Biochemist: The target is a BolA-like protein, with this sequence: MSARTDAEAEQNQITSGVTPDTLTSSLKEKLEATHVEIMDLSGGCGQMYEAIIVSPQFAKKTTLARHRLVNAALKQEIAAIHAWTPKCHTPEEWEKKKAAS

The starting binder is a nanobody: EVQLVESGGGLVQAGGSLRLFCAASGFTISNHLLAWLRQAPGKRREWVAYILTDGNANYADSVRDRFTISRDNAKNTVSLQMNSLKPEDTAIYFCAAGRERPGIIIISRGAFDHWGQGTQVTVSS

How does it sit on the target?

Structural biologist: All the structures and binding effects here are computed predictions, with no experiment behind them. Numbering runs sequentially along each chain, not by an antibody scheme.

The binder's CDR3 loop lies alongside a target strand, with Gly103, Ile105 and Ile107 making backbone hydrogen bonds to the target's Val36, Ile38 and Asp40. Between them, Ile104 and Ile106 rest against a target helix. The binder's Arg101 and Arg109 form salt bridges with the target's Asp21 and Asp6, respectively. Outside CDR3, its Trp47 and Tyr50 meet target Met39, and its Arg44 lies against the target loop around Gly43.

Biochemist: With that as the reference, what does the binder mutation G103Y do?

Structural biologist: It is predicted to impair binding severely. Gly103 pairs its backbone with target Val36, whereas the tyrosine variant has no reliable placement on the target. A large ring may be hard to accommodate where the chains run so close.

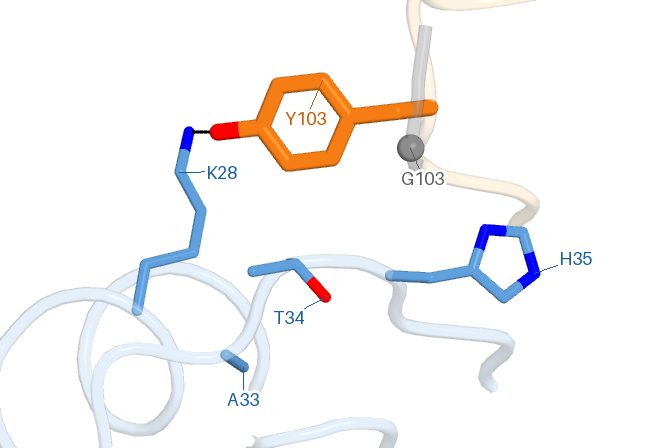
G103Y near target Lys28, Ala33, Thr34 and His35, with the old residue in gray, the new one in orange and the target's residues in blue. In every panel, a dashed line is a polar contact in that particular model; the description keeps to bonds found in a majority of the models.

Biochemist: And G103E at the same position?

Structural biologist: This too is predicted to diminish binding greatly. No dependable complex emerges, so I can't follow the bond to target Val36. Glutamate and tyrosine differ chemically, which suggests that glycine's small size or backbone freedom is what matters.

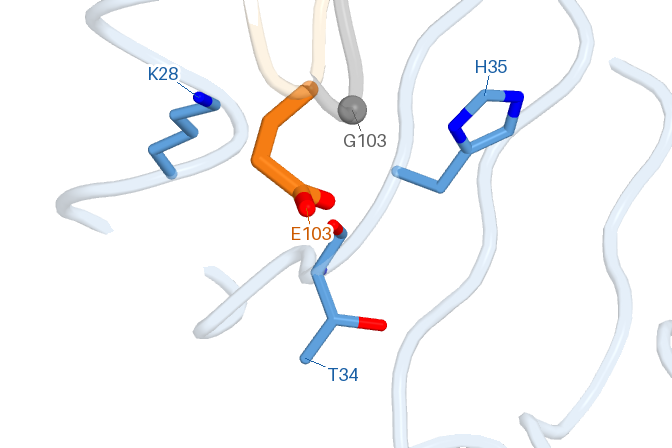
G103E beside target Lys28, Thr34 and His35.

Biochemist: What about G103N+I106R?

Structural biologist: The pair is predicted to impair binding heavily, and its docking is uncertain. Besides changing the glycine, it replaces an isoleucine nestled against target Pro20 and Asp21. Arginine could in principle pair with the aspartate, but may cover the proline poorly. Either mutation could be responsible.

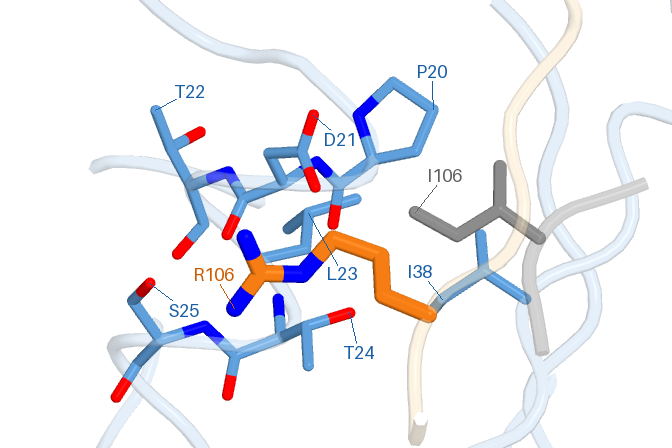
I106R overlaid on the reference pose, near target Pro20, Asp21, Thr24 and Ile38.

Biochemist: How does N56Y+I107W fare?

Structural biologist: It is predicted to diminish binding sharply. In the reference, Asn56 of CDR2 only grazes target Lys98, while Ile107 bonds to the target strand and leans on its Met39. The variant finds no convincing fit. Tryptophan might crowd the strand pairing, though I can't separate its effect from the tyrosine's.

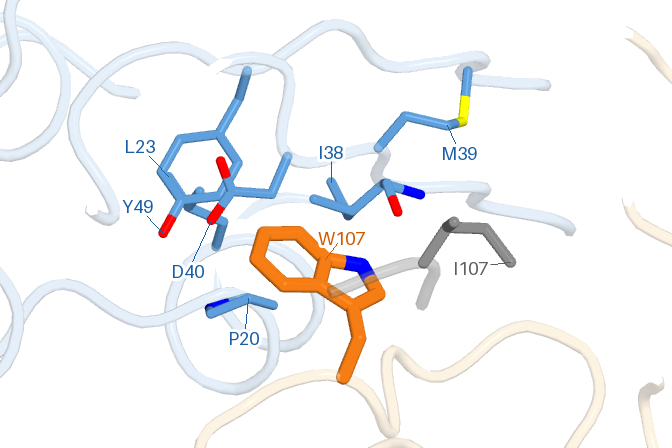
I107W overlaid on the reference pose, near target Ile38, Met39, Asp40 and Tyr49.

Biochemist: What happens with N58Y+S108T?

Structural biologist: Together they are predicted to impair binding greatly. The binder's Asn58 brushes target Glu37, Met39 and Ile52, and its Ser108 hydrogen-bonds to target Asp40. Threonine keeps a hydroxyl but adds a methyl, and tyrosine adds a ring. Crowding is possible at either site, but the complex is too uncertain to show it.

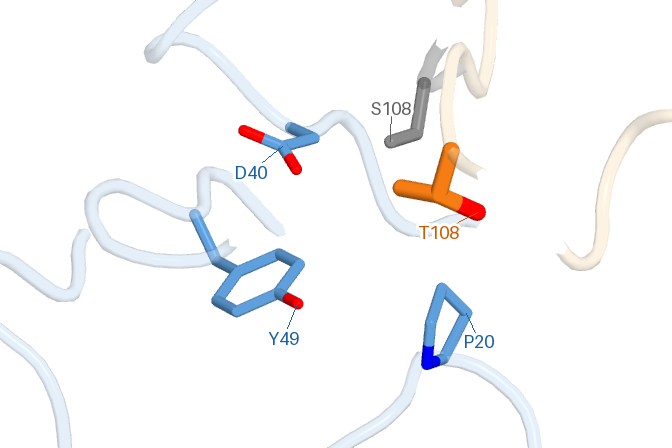
S108T with target Pro20, Asp40 and Tyr49.

Biochemist: And the aromatic pair, G103F+I106Y?

Structural biologist: That is predicted to diminish binding drastically. Rings replace both the glycine paired with target Val36 and the isoleucine against target Pro20, and no clear binding mode remains. My inference is that hydrophobicity can't substitute for shape along this stretch.

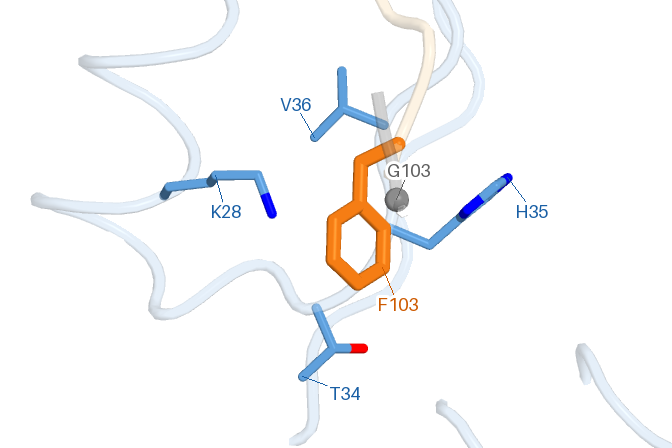
G103F overlaid on the reference pose, with target Lys28, Thr34, His35 and Val36.

Biochemist: What does I106M+I107M do?

Structural biologist: It is predicted to impair binding severely. The isoleucines cover target Pro20 and Met39, while the methionines can't be placed with confidence. Isoleucine branches near the backbone and favors an extended strand, so flexible methionines may hold that shape less well despite being similarly nonpolar.

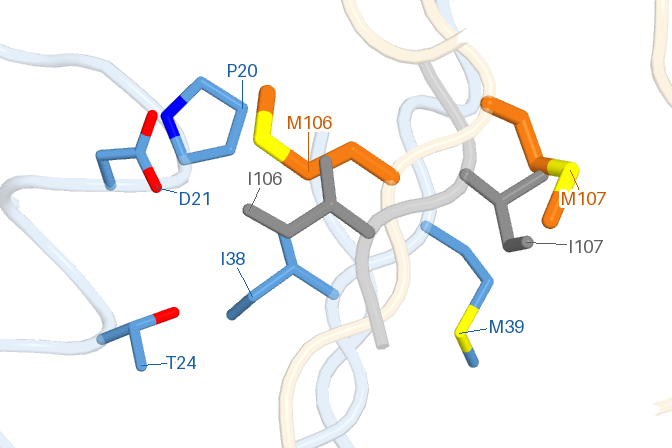
I106M+I107M overlaid on the reference pose, with target Pro20, Asp21, Thr24, Ile38 and Met39.

Biochemist: How about I104A+S108H?

Structural biologist: This variant is predicted to diminish binding greatly, so the starting design remains the reference. Alanine would give up much of Ile104's reach toward target Thr24 and Lys28, and histidine may not fit where serine bonds to target Asp40. Without a trustworthy structure, both explanations are tentative.

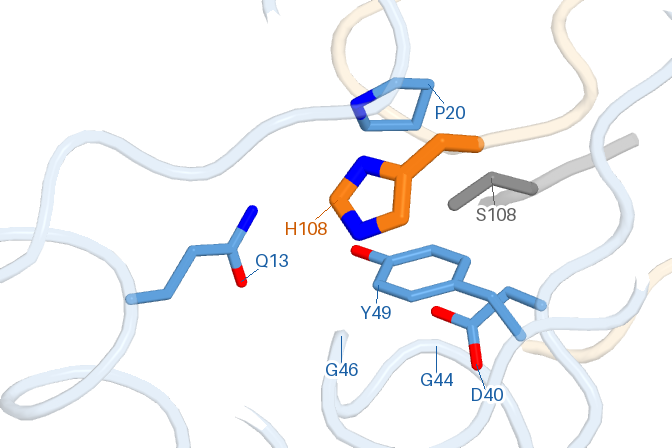
S108H among target residues including Pro20, Asp40 and Tyr49.

Biochemist: What is the effect of R109V?

Structural biologist: It is predicted to improve binding, and this variant becomes the reference. Arg109 makes a salt bridge with target Asp6, whereas valine merely skims target Gly43, so the contacts don't explain the gain. Perhaps the bridge is worth little, and a short, branched residue steadies CDR3.

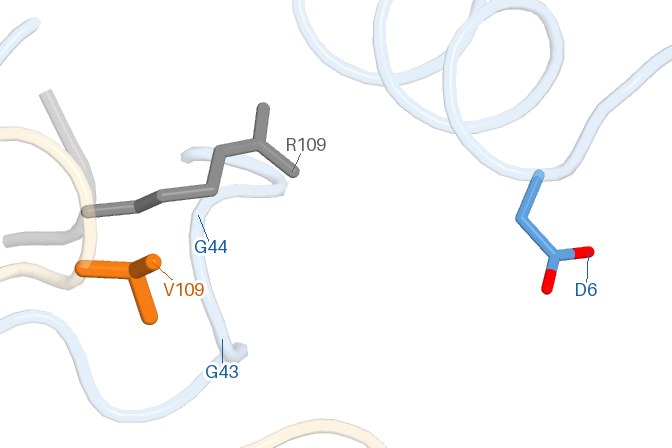
R109V with target Asp6, Gly43 and Gly44.

Biochemist: With Val109 in place, what does N56F do?

Structural biologist: The mutation is predicted to impair binding and isn't kept. Asn56 lightly touches target Glu37, Trp94 and Lys98, while phenylalanine settles against Lys98. Elsewhere, the binder's Tyr50 loses its packing with target Met39. That loss may outweigh both the new contact and the easing of a like-charge approach between binder Arg64 and target Lys87.

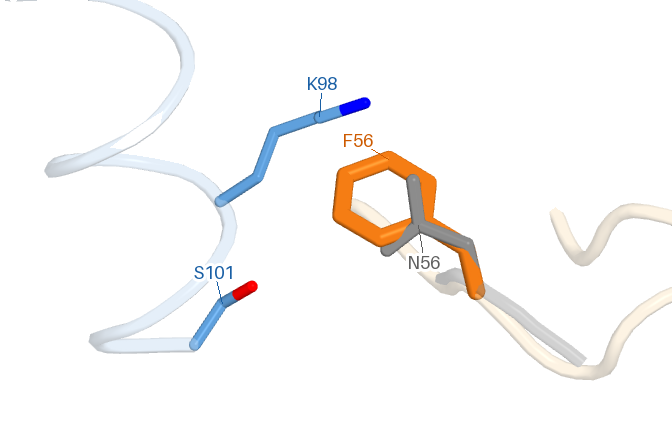
N56F near target Lys98 and Ser101, with the reference binder overlaid on the variant's pose.

Biochemist: And G103S+I105R?

Structural biologist: It is predicted to diminish binding steeply, with no reliable arrangement of the chains. Both original residues hydrogen-bond to the target strand, and Ile105 also lies against target Glu37. Arginine offers that glutamate an opposite charge, but either mutation may unsettle the backbone pairing.

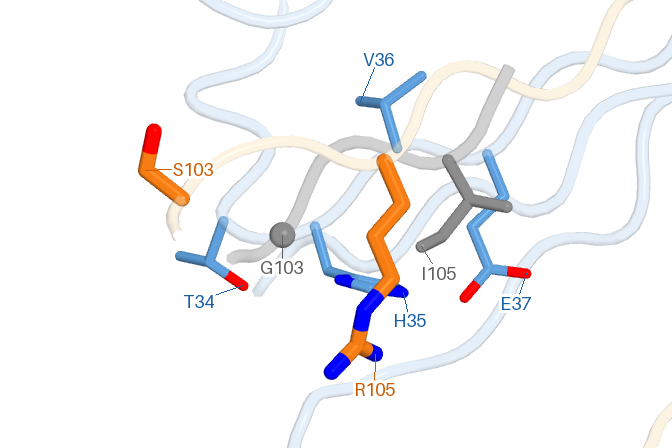
G103S+I105R alongside target Thr34, His35, Val36 and Glu37.

Biochemist: What comes of D54Y+G103Q?

Structural biologist: This pair is predicted to impair binding. The binder's Asp54 just reaches target Lys98, while tyrosine there makes no lasting contact, and binder Tyr50 again loses its packing against target Met39. Gln103 does keep the backbone bond to target Val36, so glycine isn't strictly required for that pairing. The cost can't be assigned to either mutation alone.

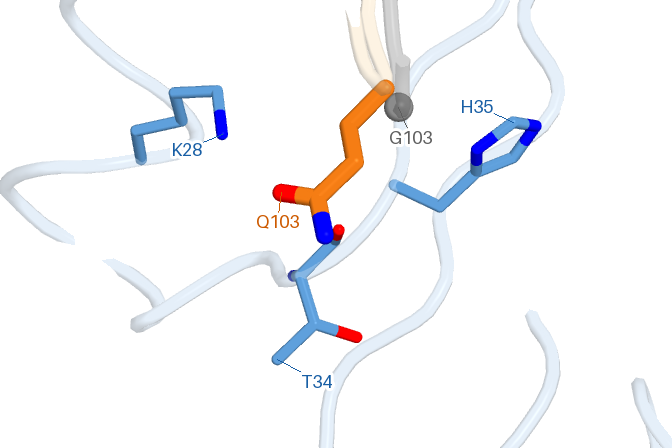
G103Q next to target Lys28, Thr34 and His35.

Biochemist: How does G103E+S108E compare?

Structural biologist: It is predicted to diminish binding severely, leaving the docking unresolved. G103E is already very costly alone in the starting design. S108E also puts an acid where serine bonds to and rests against target Asp40, which could add repulsion.

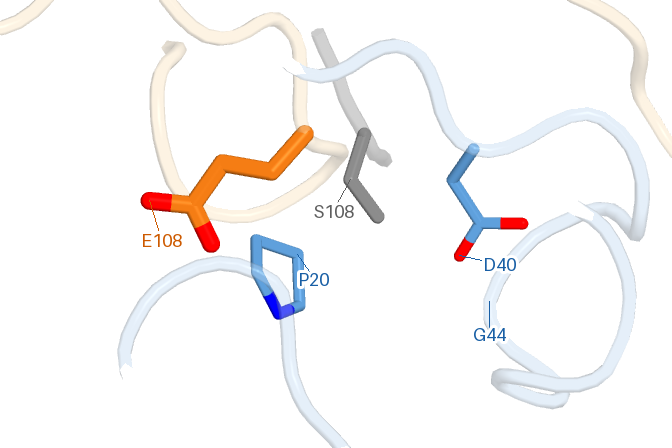
S108E overlaid on the reference pose, with target Pro20, Asp40 and Gly44.

Biochemist: What about L33V+N56F?

Structural biologist: The combination is predicted to boost binding greatly, and both mutations join Val109 in the reference. In place of asparagine's glancing contacts, Phe56 now lies against target Trp94, and binder Asp54 gains a salt bridge with target Lys98.

Since N56F alone is unfavorable in the same background, L33V makes the difference. Yet neither leucine nor valine at this CDR1 position keeps contact with the target. The smaller residue may let CDR2 sit differently, and whether it would help without Phe56 is unknown.

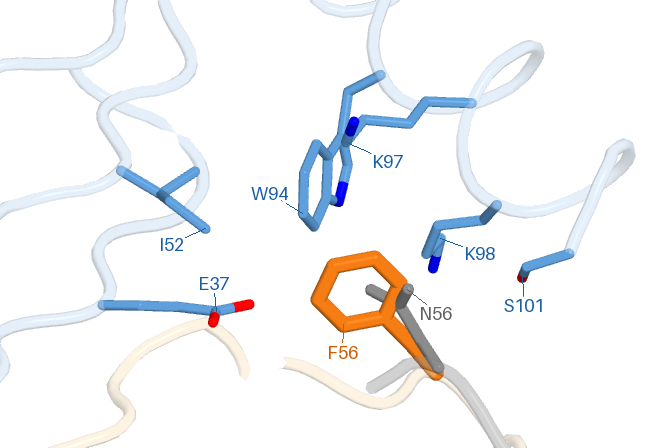
N56F with target Glu37, Ile52, Trp94, Lys97, Lys98 and Ser101.

Biochemist: From there, what does F56I do?

Structural biologist: It is predicted to diminish binding, so Phe56 stays. Isoleucine rests on target Lys98 instead of Trp94. A flat aromatic ring probably reaches and matches the tryptophan better than a short, branched side chain does.

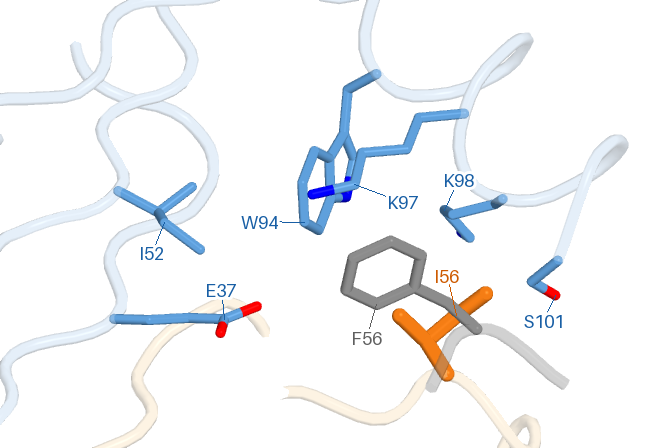
F56I among target residues including Ile52, Trp94 and Lys98.

Biochemist: And T53I?

Structural biologist: That mutation is predicted to impair binding heavily. The binder's Thr53 has no persistent target contact, and the variant can't be docked reliably, so contacts offer no explanation. Threonine's hydroxyl may help shape the CDR2 turn that presents Asp54 and Phe56.

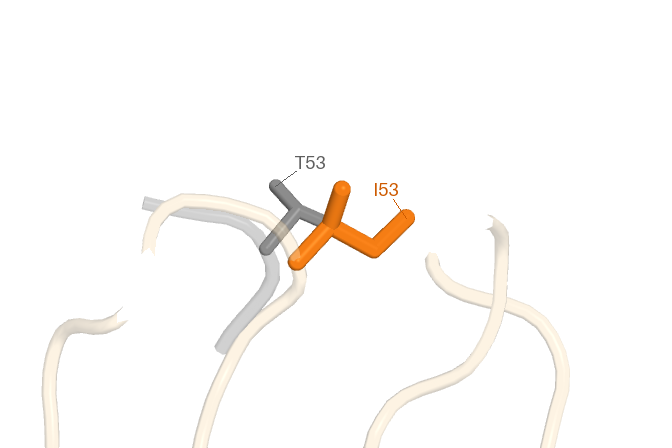
T53I in the binder, with no target residue near enough to be drawn.

Biochemist: Which design ranks highest overall?

Structural biologist: The one carrying L33V+N56F+R109V. That set is predicted to improve binding greatly over the start, although the modelled interface is only moderately confident. Its sequence is: EVQLVESGGGLVQAGGSLRLFCAASGFTISNHVLAWLRQAPGKRREWVAYILTDGFANYADSVRDRFTISRDNAKNTVSLQMNSLKPEDTAIYFCAAGRERPGIIIISVGAFDHWGQGTQVTVSS

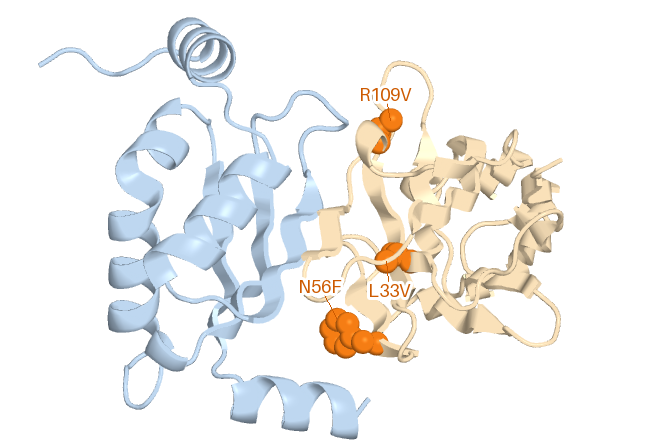
The whole final complex, with the target pale blue, the binder pale orange and the side chains changed by L33V+N56F+R109V as orange spheres.

Biochemist: So what does this target want from a binder?

Structural biologist: The predictions favor a CDR3 that pairs backbone to backbone with the target strand from Val36 to Asp40. On the binder, that means glycine at 103, branched, nonpolar isoleucines from 104 to 107, and a small hydrogen-bonding serine at 108. Valine is preferred to arginine at 109, while Arg101 keeps its bridge to target Asp21.

Alongside this, they favor aromatic Trp47 and Tyr50 over target Met39, an acid at binder position 54 facing target Lys98, and phenylalanine at 56 against target Trp94, provided binder Val33 accompanies it. They argue against adding bulk or charge along the paired CDR3 stretch, though much of that evidence comes from double mutations, and against replacing Thr53 with isoleucine. Binder positions 33 and 53 show that a residue can strongly affect predicted binding without steadily touching the target.